Engineer: The target is a DNA-binding helix-turn-helix protein from Erysipelotrichales, possibly a single domain of it: MESNKSTRIRPIPYDKEDKELLKEMGKKINRLRVEKNLTQNELANMAGVHKNFICIIENGVQNPSLLSLYHIIRVLDTSLYEFFGGIYGK

The starting design is an 80-residue minibinder: SSERREKALEIHREYIGGENLNIFQRVLDLVEDIKDSDDSDEDKEDMIDEVVANFVYSIVDDEDEADEYADELIDVLLEQ

The predicted pose of the binder on its target:
């Protein structure tokens, strides 16, 4: 096998609006978690995700799957509708 | 894993000069969590690829640089 690079699907880097969305999502998850007095590890365990996943999401450097996000915000007692309503509403 | 972590840190310094080091170390911790999980080897490889690529593409603007950085990190992190 000459190279594995030619077989990988390579997305383009995230644009400015994408990065802003990831940062705003992370900020909101952090705020909701702190309001519930949960550590990052406690949230991860309750949501069924790996323990450091919450940290990198809150810092805006992870594009979580829709279902991973849903599992996280469900623990935070919100819905996809409520969660995103504040982010897009200016 | 100590040797793998040091190689990953060298690549990090080469490509982005040590910026975002604290969050990069959290990414490395997540990779170790995935490696320690009950998931299949194939699923672990897919998860590590996705996590690293997401990190790189969120901080690097140049497409060619991002691809090169991601490839080097993933290759090192998937080694035994």
């Amino acid at each position: 096998m000459e190279s594995n690079k030619s077989t990988r699907i390579r997305p383009i880097p995230y644009d400015k609006e994408d990065k802003e969305l990831l940062k705003e999502m992370g900020k909101k998850i952090n705020r909701l978690r702190v309001e519930k007095n949960l550590t990052q590890n406690e949230l991860a365990n309750m949501a069924g995700v790996h323990k450091n996943f919450i940290c990198i999401i809150e810092n805006g450097v992870q594009n979580p799957s829709l279902l991973s996000l849903y599992h996280i915000i469900r623990v935070l007692d919100t819905s996809l509708y409520e969660f995103f309503g504040g982010i897009y509403g200016k | 894993s100590s040797e793998r972590r040091e190689k990953a840190l060298e690549i990090h310094r080469e490509y982005i000069g040590g910026e975002n080091l604290n969050i990069f170390q959290r990414v490395l911790d997540l990779v170790e969590d995935i490696k320690d999980s009950d998931d299949s080897d194939e699923d672990k490889e897919d998860m590590i690829d996705e996590v690293v690529a997401n990190f790189v593409y969120s901080i690097v603007d140049d497409e060619d640089e991002a691809d090169e950085y991601a490839d080097e990190l993933i290759d090192v992190l998937l080694e035994q």

Where do they meet?

Analyst: The binder's second helix lies against the target's His50 to Val61 stretch. Its third helix meets the target's Pro11, Pro13, Tyr14, Val61 and Gln62, and its fourth forms salt bridges with the target's Arg8 and Arg10. All structures and binding changes here are predictions, not measurements.

Engineer: What does alanine in place of Ile23, on the binder's second helix, do?

Analyst: It is predicted to impair binding relative to the starting design, our baseline. Ile23 rests against the target's Cys55, Ile56, Asn59 and Val61. A methyl group probably cannot cover that largely nonpolar patch, though the variant has no reliable pose to check.

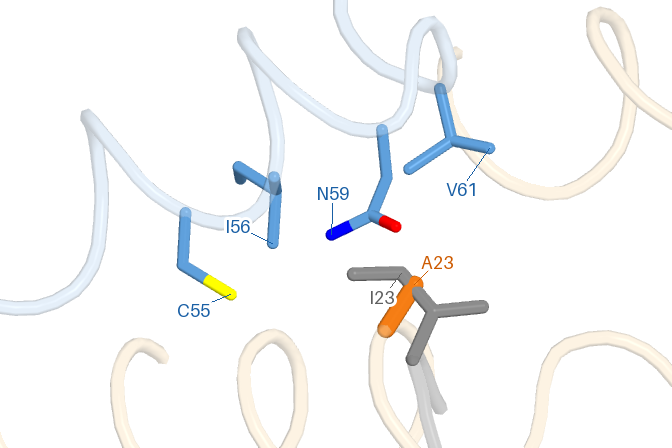
Alanine in place of Ile23 by the target's Cys55, Ile56, Asn59 and Val61, with the old side chain gray, the new one orange and target residues blue. In every panel, a dashed line is a polar contact in that particular model; the description keeps to bonds found in a majority of the models.

Engineer: And histidine in place of Ile23?

Analyst: That is a predicted loss too, again without a dependable pose. Histidine has bulk, but its flat, polar ring may be a poor substitute for a branched hydrocarbon. Ile23 stays.

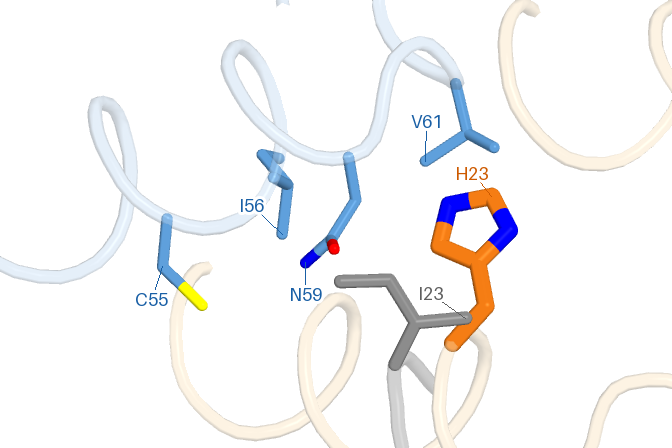
Histidine in place of Ile23, with the target's Cys55, Ile56, Asn59 and Val61.

Engineer: What about valine in place of Ile59, on the third helix?

Analyst: The replacement is predicted to be neutral, so the baseline stands. Ile59 only grazes the target's Lys19 and Val61, and valine still grazes Val61. Elsewhere, binder Asp33 loses its salt bridge to the target's Lys51, and binder Tyr57 and Ser58 lose contacts with the target's Tyr14, at no apparent net cost.

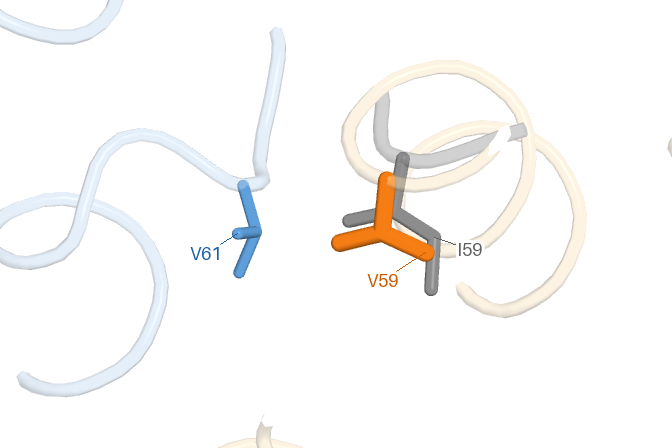
Valine in place of Ile59, near the target's Val61.

Engineer: How does phenylalanine fare in place of Arg26, on the second helix?

Analyst: Predicted affinity decreases, and Arg26 stays. The arginine leans on the target's Cys55. A rigid ring may not fit where a flexible chain does, or the charge may matter. The variant's placement is too uncertain to say.

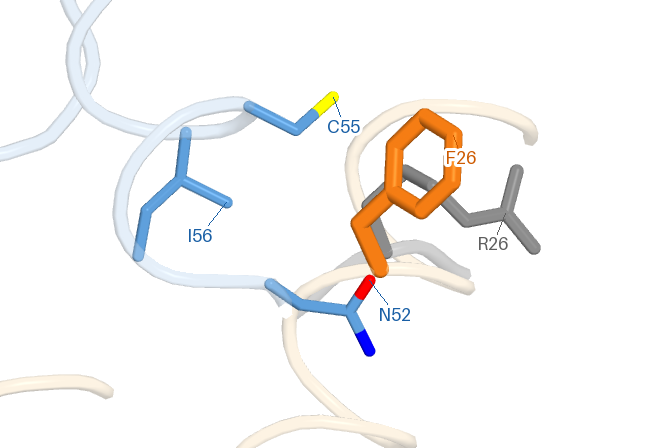
Phenylalanine in place of Arg26, with the target's Asn52, Cys55 and Ile56.

Engineer: And glutamate in place of Asp33, further along that helix?

Analyst: This is predicted to improve binding and becomes the baseline. Aspartate has a salt bridge to the target's Lys51 and a hydrogen bond to Asn52. Glutamate gives up the salt bridge but keeps the hydrogen bond, packs against His50, Lys51 and Asn52, and bonds to the backbone of the latter two. Binder Ile34 loses touch with His50. The extra methylene seems to bring the carboxylate within reach of the backbone at the start of a target helix, a favorable place for negative charge.

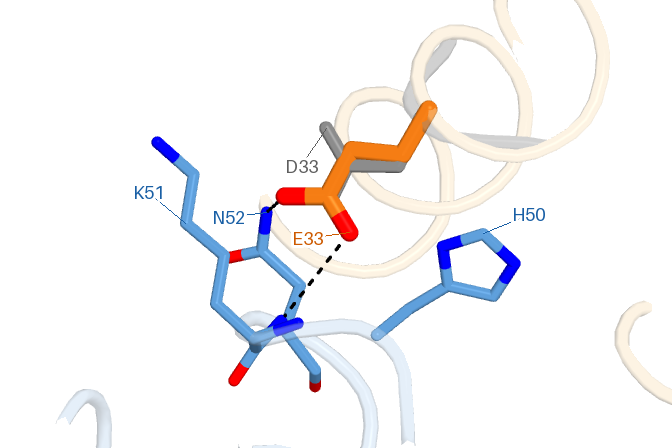
Glutamate in place of Asp33, with the target's His50, Lys51 and Asn52.

Engineer: What happens with alanine in place of Asn54, on the third helix?

Analyst: Predicted binding is about the same, and the replacement is not kept. Asparagine hydrogen-bonds to the target's Tyr14 and Gln62, while alanine merely rests against Gln62. Binder Glu33 also slips off the target's Lys51. Those hydrogen bonds may be worth little more than the bonds to water they replace.

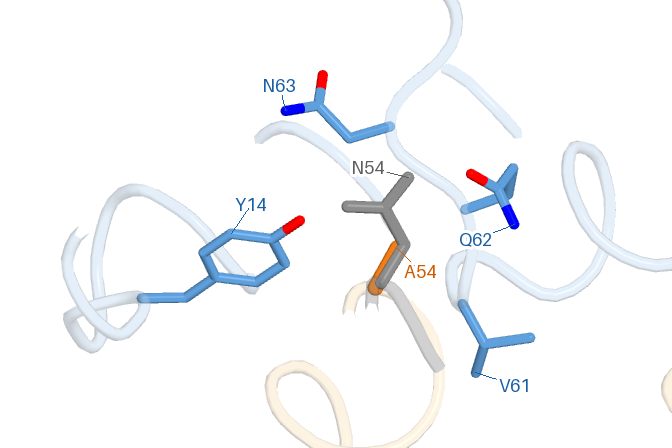
Alanine in place of Asn54, with the target's Tyr14, Val61, Gln62 and Asn63.

Engineer: Suppose we have glutamate in place of Arg26.

Analyst: That variant is expected to be a weaker binder, so it is dropped. No trustworthy pose shows what becomes of the contact with the target's Cys55. Since neutral phenylalanine also fares worse, charge reversal need not be the cause. Both lack arginine's long, flexible, positively charged chain.

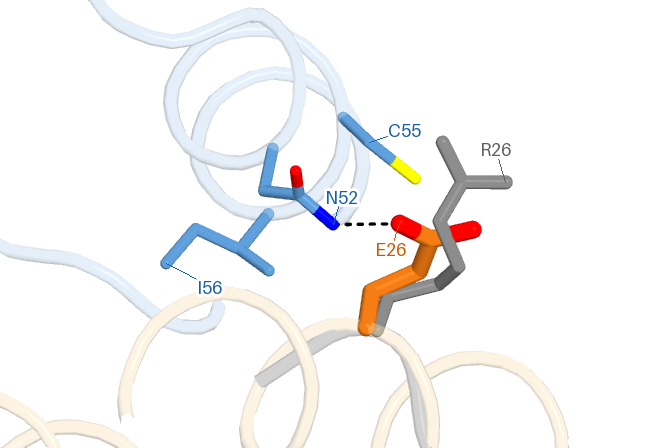
Glutamate in place of Arg26, with the target's Asn52, Cys55 and Ile56.

Engineer: What does tyrosine do in place of Ile23?

Analyst: It brings a large predicted loss. In this baseline, isoleucine sits against the target's Asn59 and Val61. Tyrosine yields no convincing pose and may simply be too big. With alanine and histidine also disfavored, the patch seems to suit a medium-sized aliphatic side chain, and Ile23 remains.

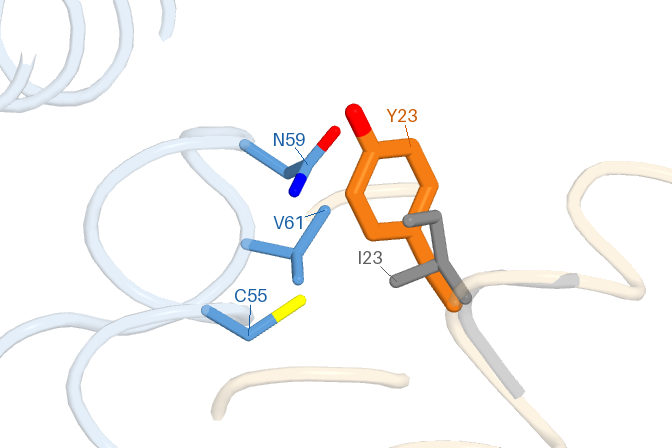
Tyrosine in place of Ile23, laid onto the earlier design's pose, with the target's Cys55, Asn59 and Val61.

Engineer: And threonine in place of the binder's Val51, on the third helix?

Analyst: No real change in binding is predicted, so valine stays. The side chains have similar shapes, and each just brushes the target's Ile56 and Gln62. So light a contact probably leaves room for a hydroxyl instead of a methyl.

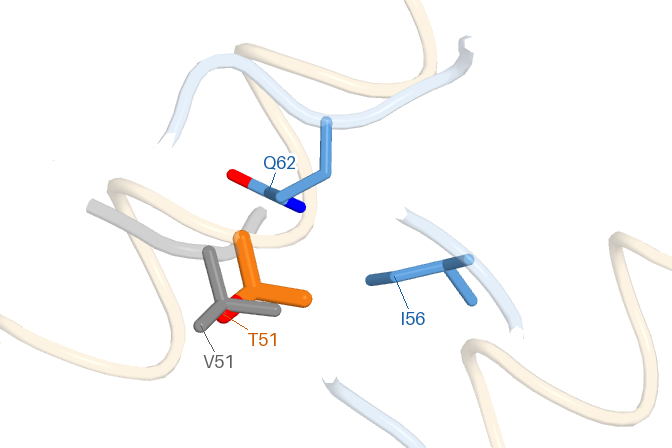
Threonine in place of Val51, near the target's Ile56 and Gln62.

Engineer: How about lysine in place of Val27, on the second helix?

Analyst: Predicted affinity falls sharply, and the baseline is unchanged. Valine hardly touches the target's Ile56, so lost contact is an unlikely explanation, and the variant cannot be placed with confidence. Lysine might push a charge into nonpolar surroundings or disturb the binder's own packing.

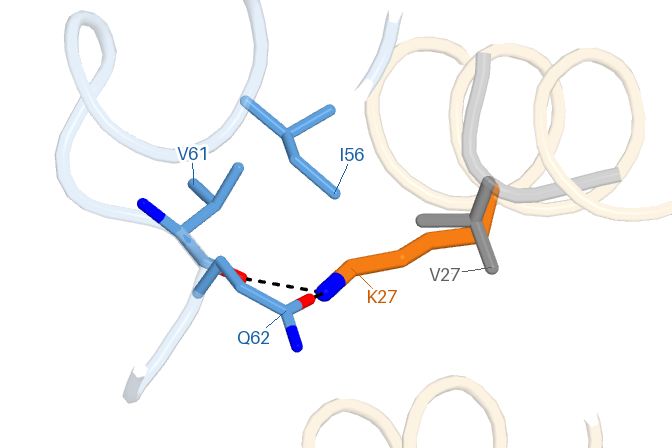
Lysine in place of Val27, with the target's Ile56, Val61 and Gln62.

Engineer: What comes of valine in place of Ser58, on the third helix?

Analyst: It is predicted to be beneficial and is carried forward alongside Glu33. Like serine, valine lies against the target's Tyr14 and Val61, but its methyl groups probably suit those surfaces better than a hydroxyl does. Its backbone also gains a hydrogen bond to the target's Lys19, and the backbone of binder Val51 gains one to the target's Gln62.

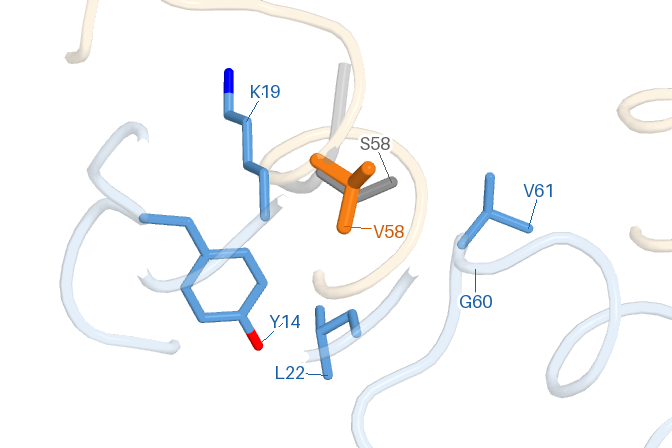
Valine in place of Ser58, with the target's Tyr14, Lys19, Leu22, Gly60 and Val61.

Engineer: And aspartate in place of Ser37, in the loop after the second helix?

Analyst: This trial gives a predicted gain, and Asp37 joins the baseline. Serine scarcely reaches the target's His50, whereas aspartate hydrogen-bonds to it. A carboxylate is a good partner for an imidazole, which seems to outweigh the packing lost by binder Glu33, Ala53 and Asn54 on the target's Lys51, Pro11 and Gln62, respectively.

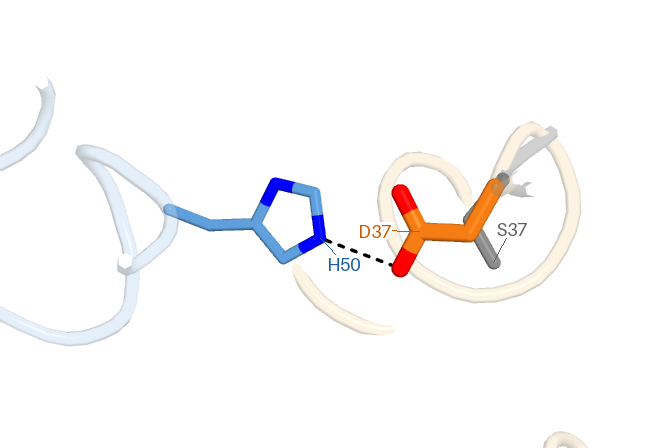
Aspartate in place of Ser37, beside the target's His50.

Engineer: What if we have glutamine in place of Glu33?

Analyst: The replacement is predicted to be deleterious and is set aside. Glutamine keeps the packing on the target's His50 and the hydrogen bond to Asn52, but no longer packs against Asn52. Binder Asn54 regains its packing on the target's Gln62. As glutamine and glutamate are about equally long, the negative charge probably matters.

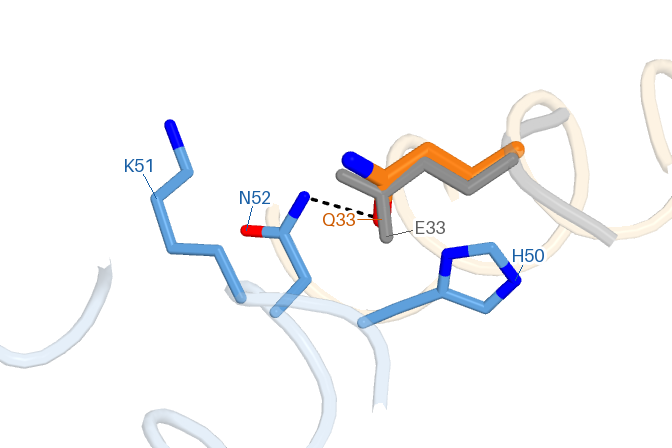
Glutamine in place of Glu33, with the target's His50, Lys51 and Asn52.

Engineer: And asparagine in place of Glu33?

Analyst: That is expected to be a much weaker binder, so Glu33 stays. Asparagine only skims the target's His50, Lys51 and Asn52, without the hydrogen bond. Although binder Asn54 again packs on the target's Gln62, binder Asp49, Val51 and Tyr57 lose contacts with the target's Arg8, Gln62 and Arg10, respectively. The series suggests that both length and charge count, and asparagine supplies neither.

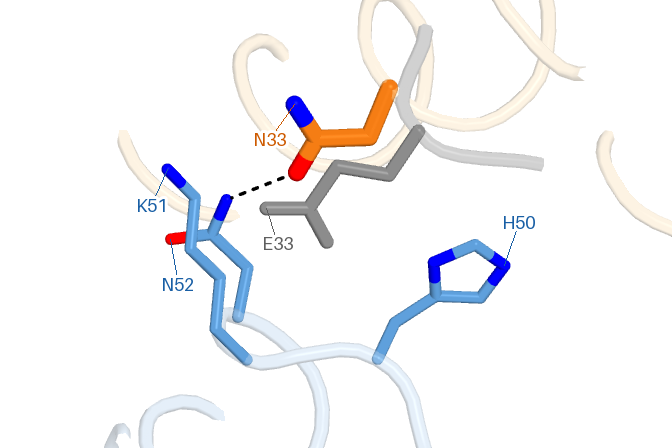
Asparagine in place of Glu33, with the target's His50, Lys51 and Asn52.

Engineer: How does leucine do in place of Asp37?

Analyst: It is predicted to impair binding greatly and is discarded. Leucine cannot hydrogen-bond to the target's His50 and makes only glancing contact with it. Binder Ile23, Ala53 and Asn54 pick up packing on the target's Cys55, Pro11 and Gln62, apparently without making up the difference.

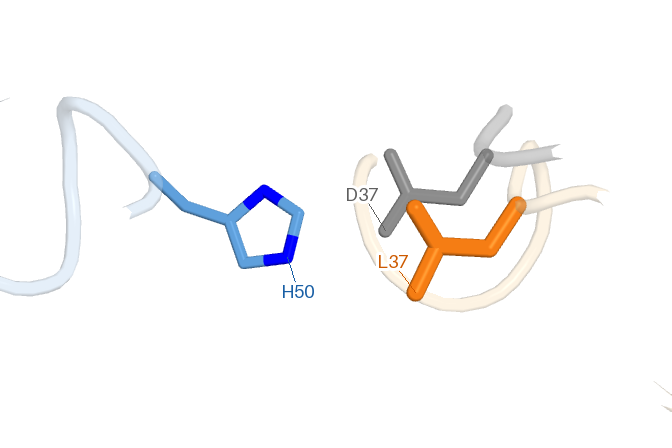
Leucine in place of Asp37, beside the target's His50.

Engineer: And glutamine in place of Asp37?

Analyst: Again the predicted loss is large, and Asp37 stays. Glutamine lies against the target's His50 without hydrogen-bonding to it, while binder Asn54 recovers its packing on the target's Gln62. Polarity alone seems insufficient. Compared with serine, leucine and glutamine, the short carboxylate appears best placed to engage this histidine.

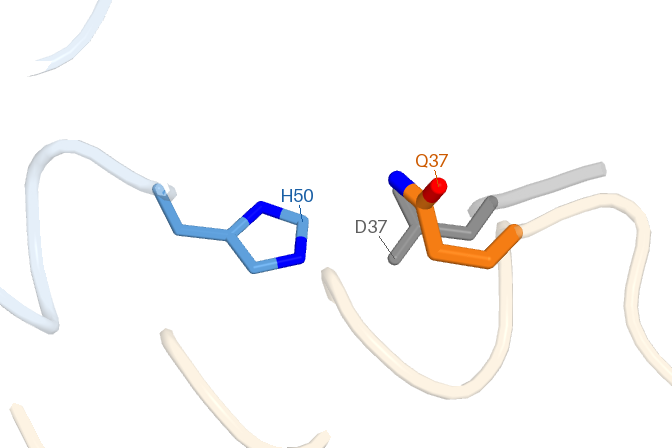
Glutamine in place of Asp37, beside the target's His50.

Engineer: What about arginine in place of Tyr57, on the third helix?

Analyst: Predicted affinity increases greatly, making this the new baseline. Tyrosine lies along the target's Arg10 to Tyr14. Arginine packs on just Pro11, Ile12 and Tyr14, but adds a hydrogen bond to the Ile12 backbone and a backbone-to-backbone bond with Tyr14. Its long chain can plausibly cover the loop while its tip donates to an exposed carbonyl.

The surroundings shift too, and may share in the gain. Binder Asp49 trades salt bridges with the target's Arg8 and Arg10 for packing on Ile9 and a hydrogen bond to its backbone. Binder Leu30 gains contact with the target's Ile56, while binder Val51 loses its backbone bond to Gln62.

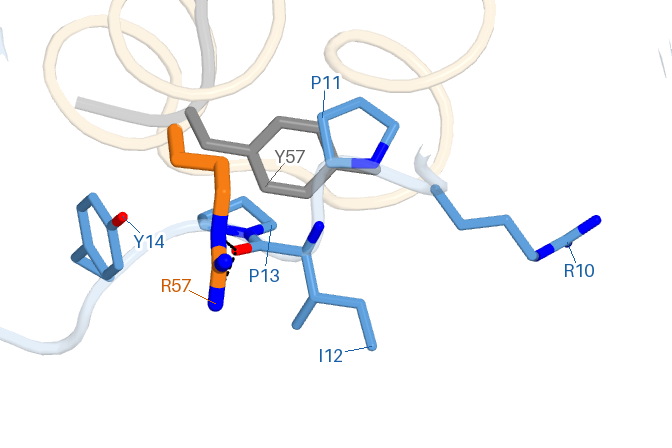
Arginine in place of Tyr57, with the target's Arg10, Pro11, Ile12, Pro13 and Tyr14.

Engineer: And aspartate in place of Leu30, on the second helix?

Analyst: Binding is predicted to weaken severely, so Leu30 stays. Leucine nestles among the target's His50, Asn52, Phe53 and Ile56. Aspartate retains only Asn52, to which it hydrogen-bonds, and binder Glu33 loses its hold on His50 and Asn52. Binder Arg26 settles against Asn52 and Ile56, but that probably cannot offset putting a charge where a hydrophobic side chain belongs.

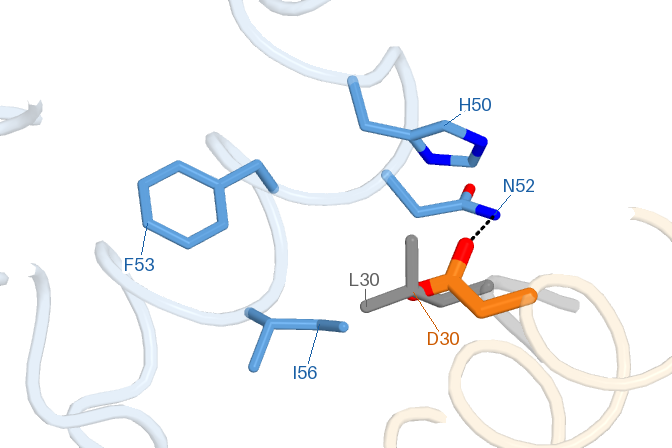
Aspartate in place of Leu30, with the target's His50, Asn52, Phe53 and Ile56.

Engineer: Which design comes out best overall?

Analyst: The one carrying Glu33, Asp37, Arg57 and Val58. It has a confidently modelled interface and is expected to be a much stronger binder than the starting design. Its sequence is: SSERREKALEIHREYIGGENLNIFQRVLDLVEEIKDDDDSDEDKEDMIDEVVANFVRVIVDDEDEADEYADELIDVLLEQ

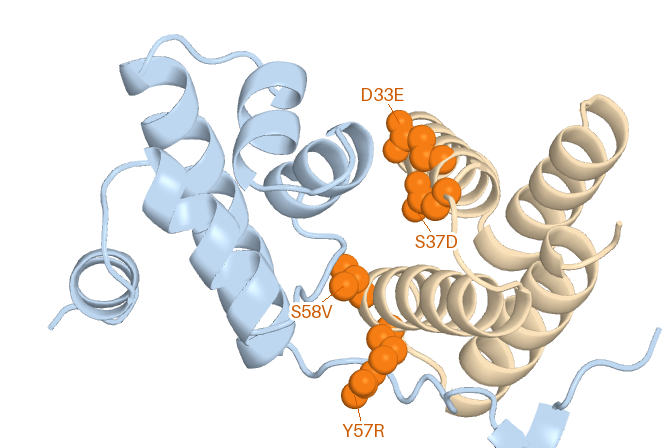
The whole final complex, with the target pale blue, the binder pale orange and the side chains that differ from the start as orange spheres.

Engineer: So what does this target want from a binder?

Analyst: The predictions favor aliphatic side chains on its nonpolar patches: binder Ile23 against the target's Ile56, Asn59 and Val61, Leu30 against Phe53 and Ile56, and Val58 against Tyr14 and Val61. Beside these they favor carboxylates of the proper length, with binder Glu33 reaching the target's Asn52 and Asp37 reaching His50. They also favor arginine at binder position 57, bonding to the backbone of the target's Ile12, and at 26, against Cys55.

Binder positions 51, 54 and 59 tolerate the modest replacements tried. Binder Asp61, Asp71 and Asp75 form modelled salt bridges with the target's Lys19, Lys5 and Arg8, but no trial tests them. In the binder, the predictions argue against alanine or rings at 23, phenylalanine or glutamate at 26, lysine at 27, aspartate at 30, and giving up the carboxylate at 33 or 37.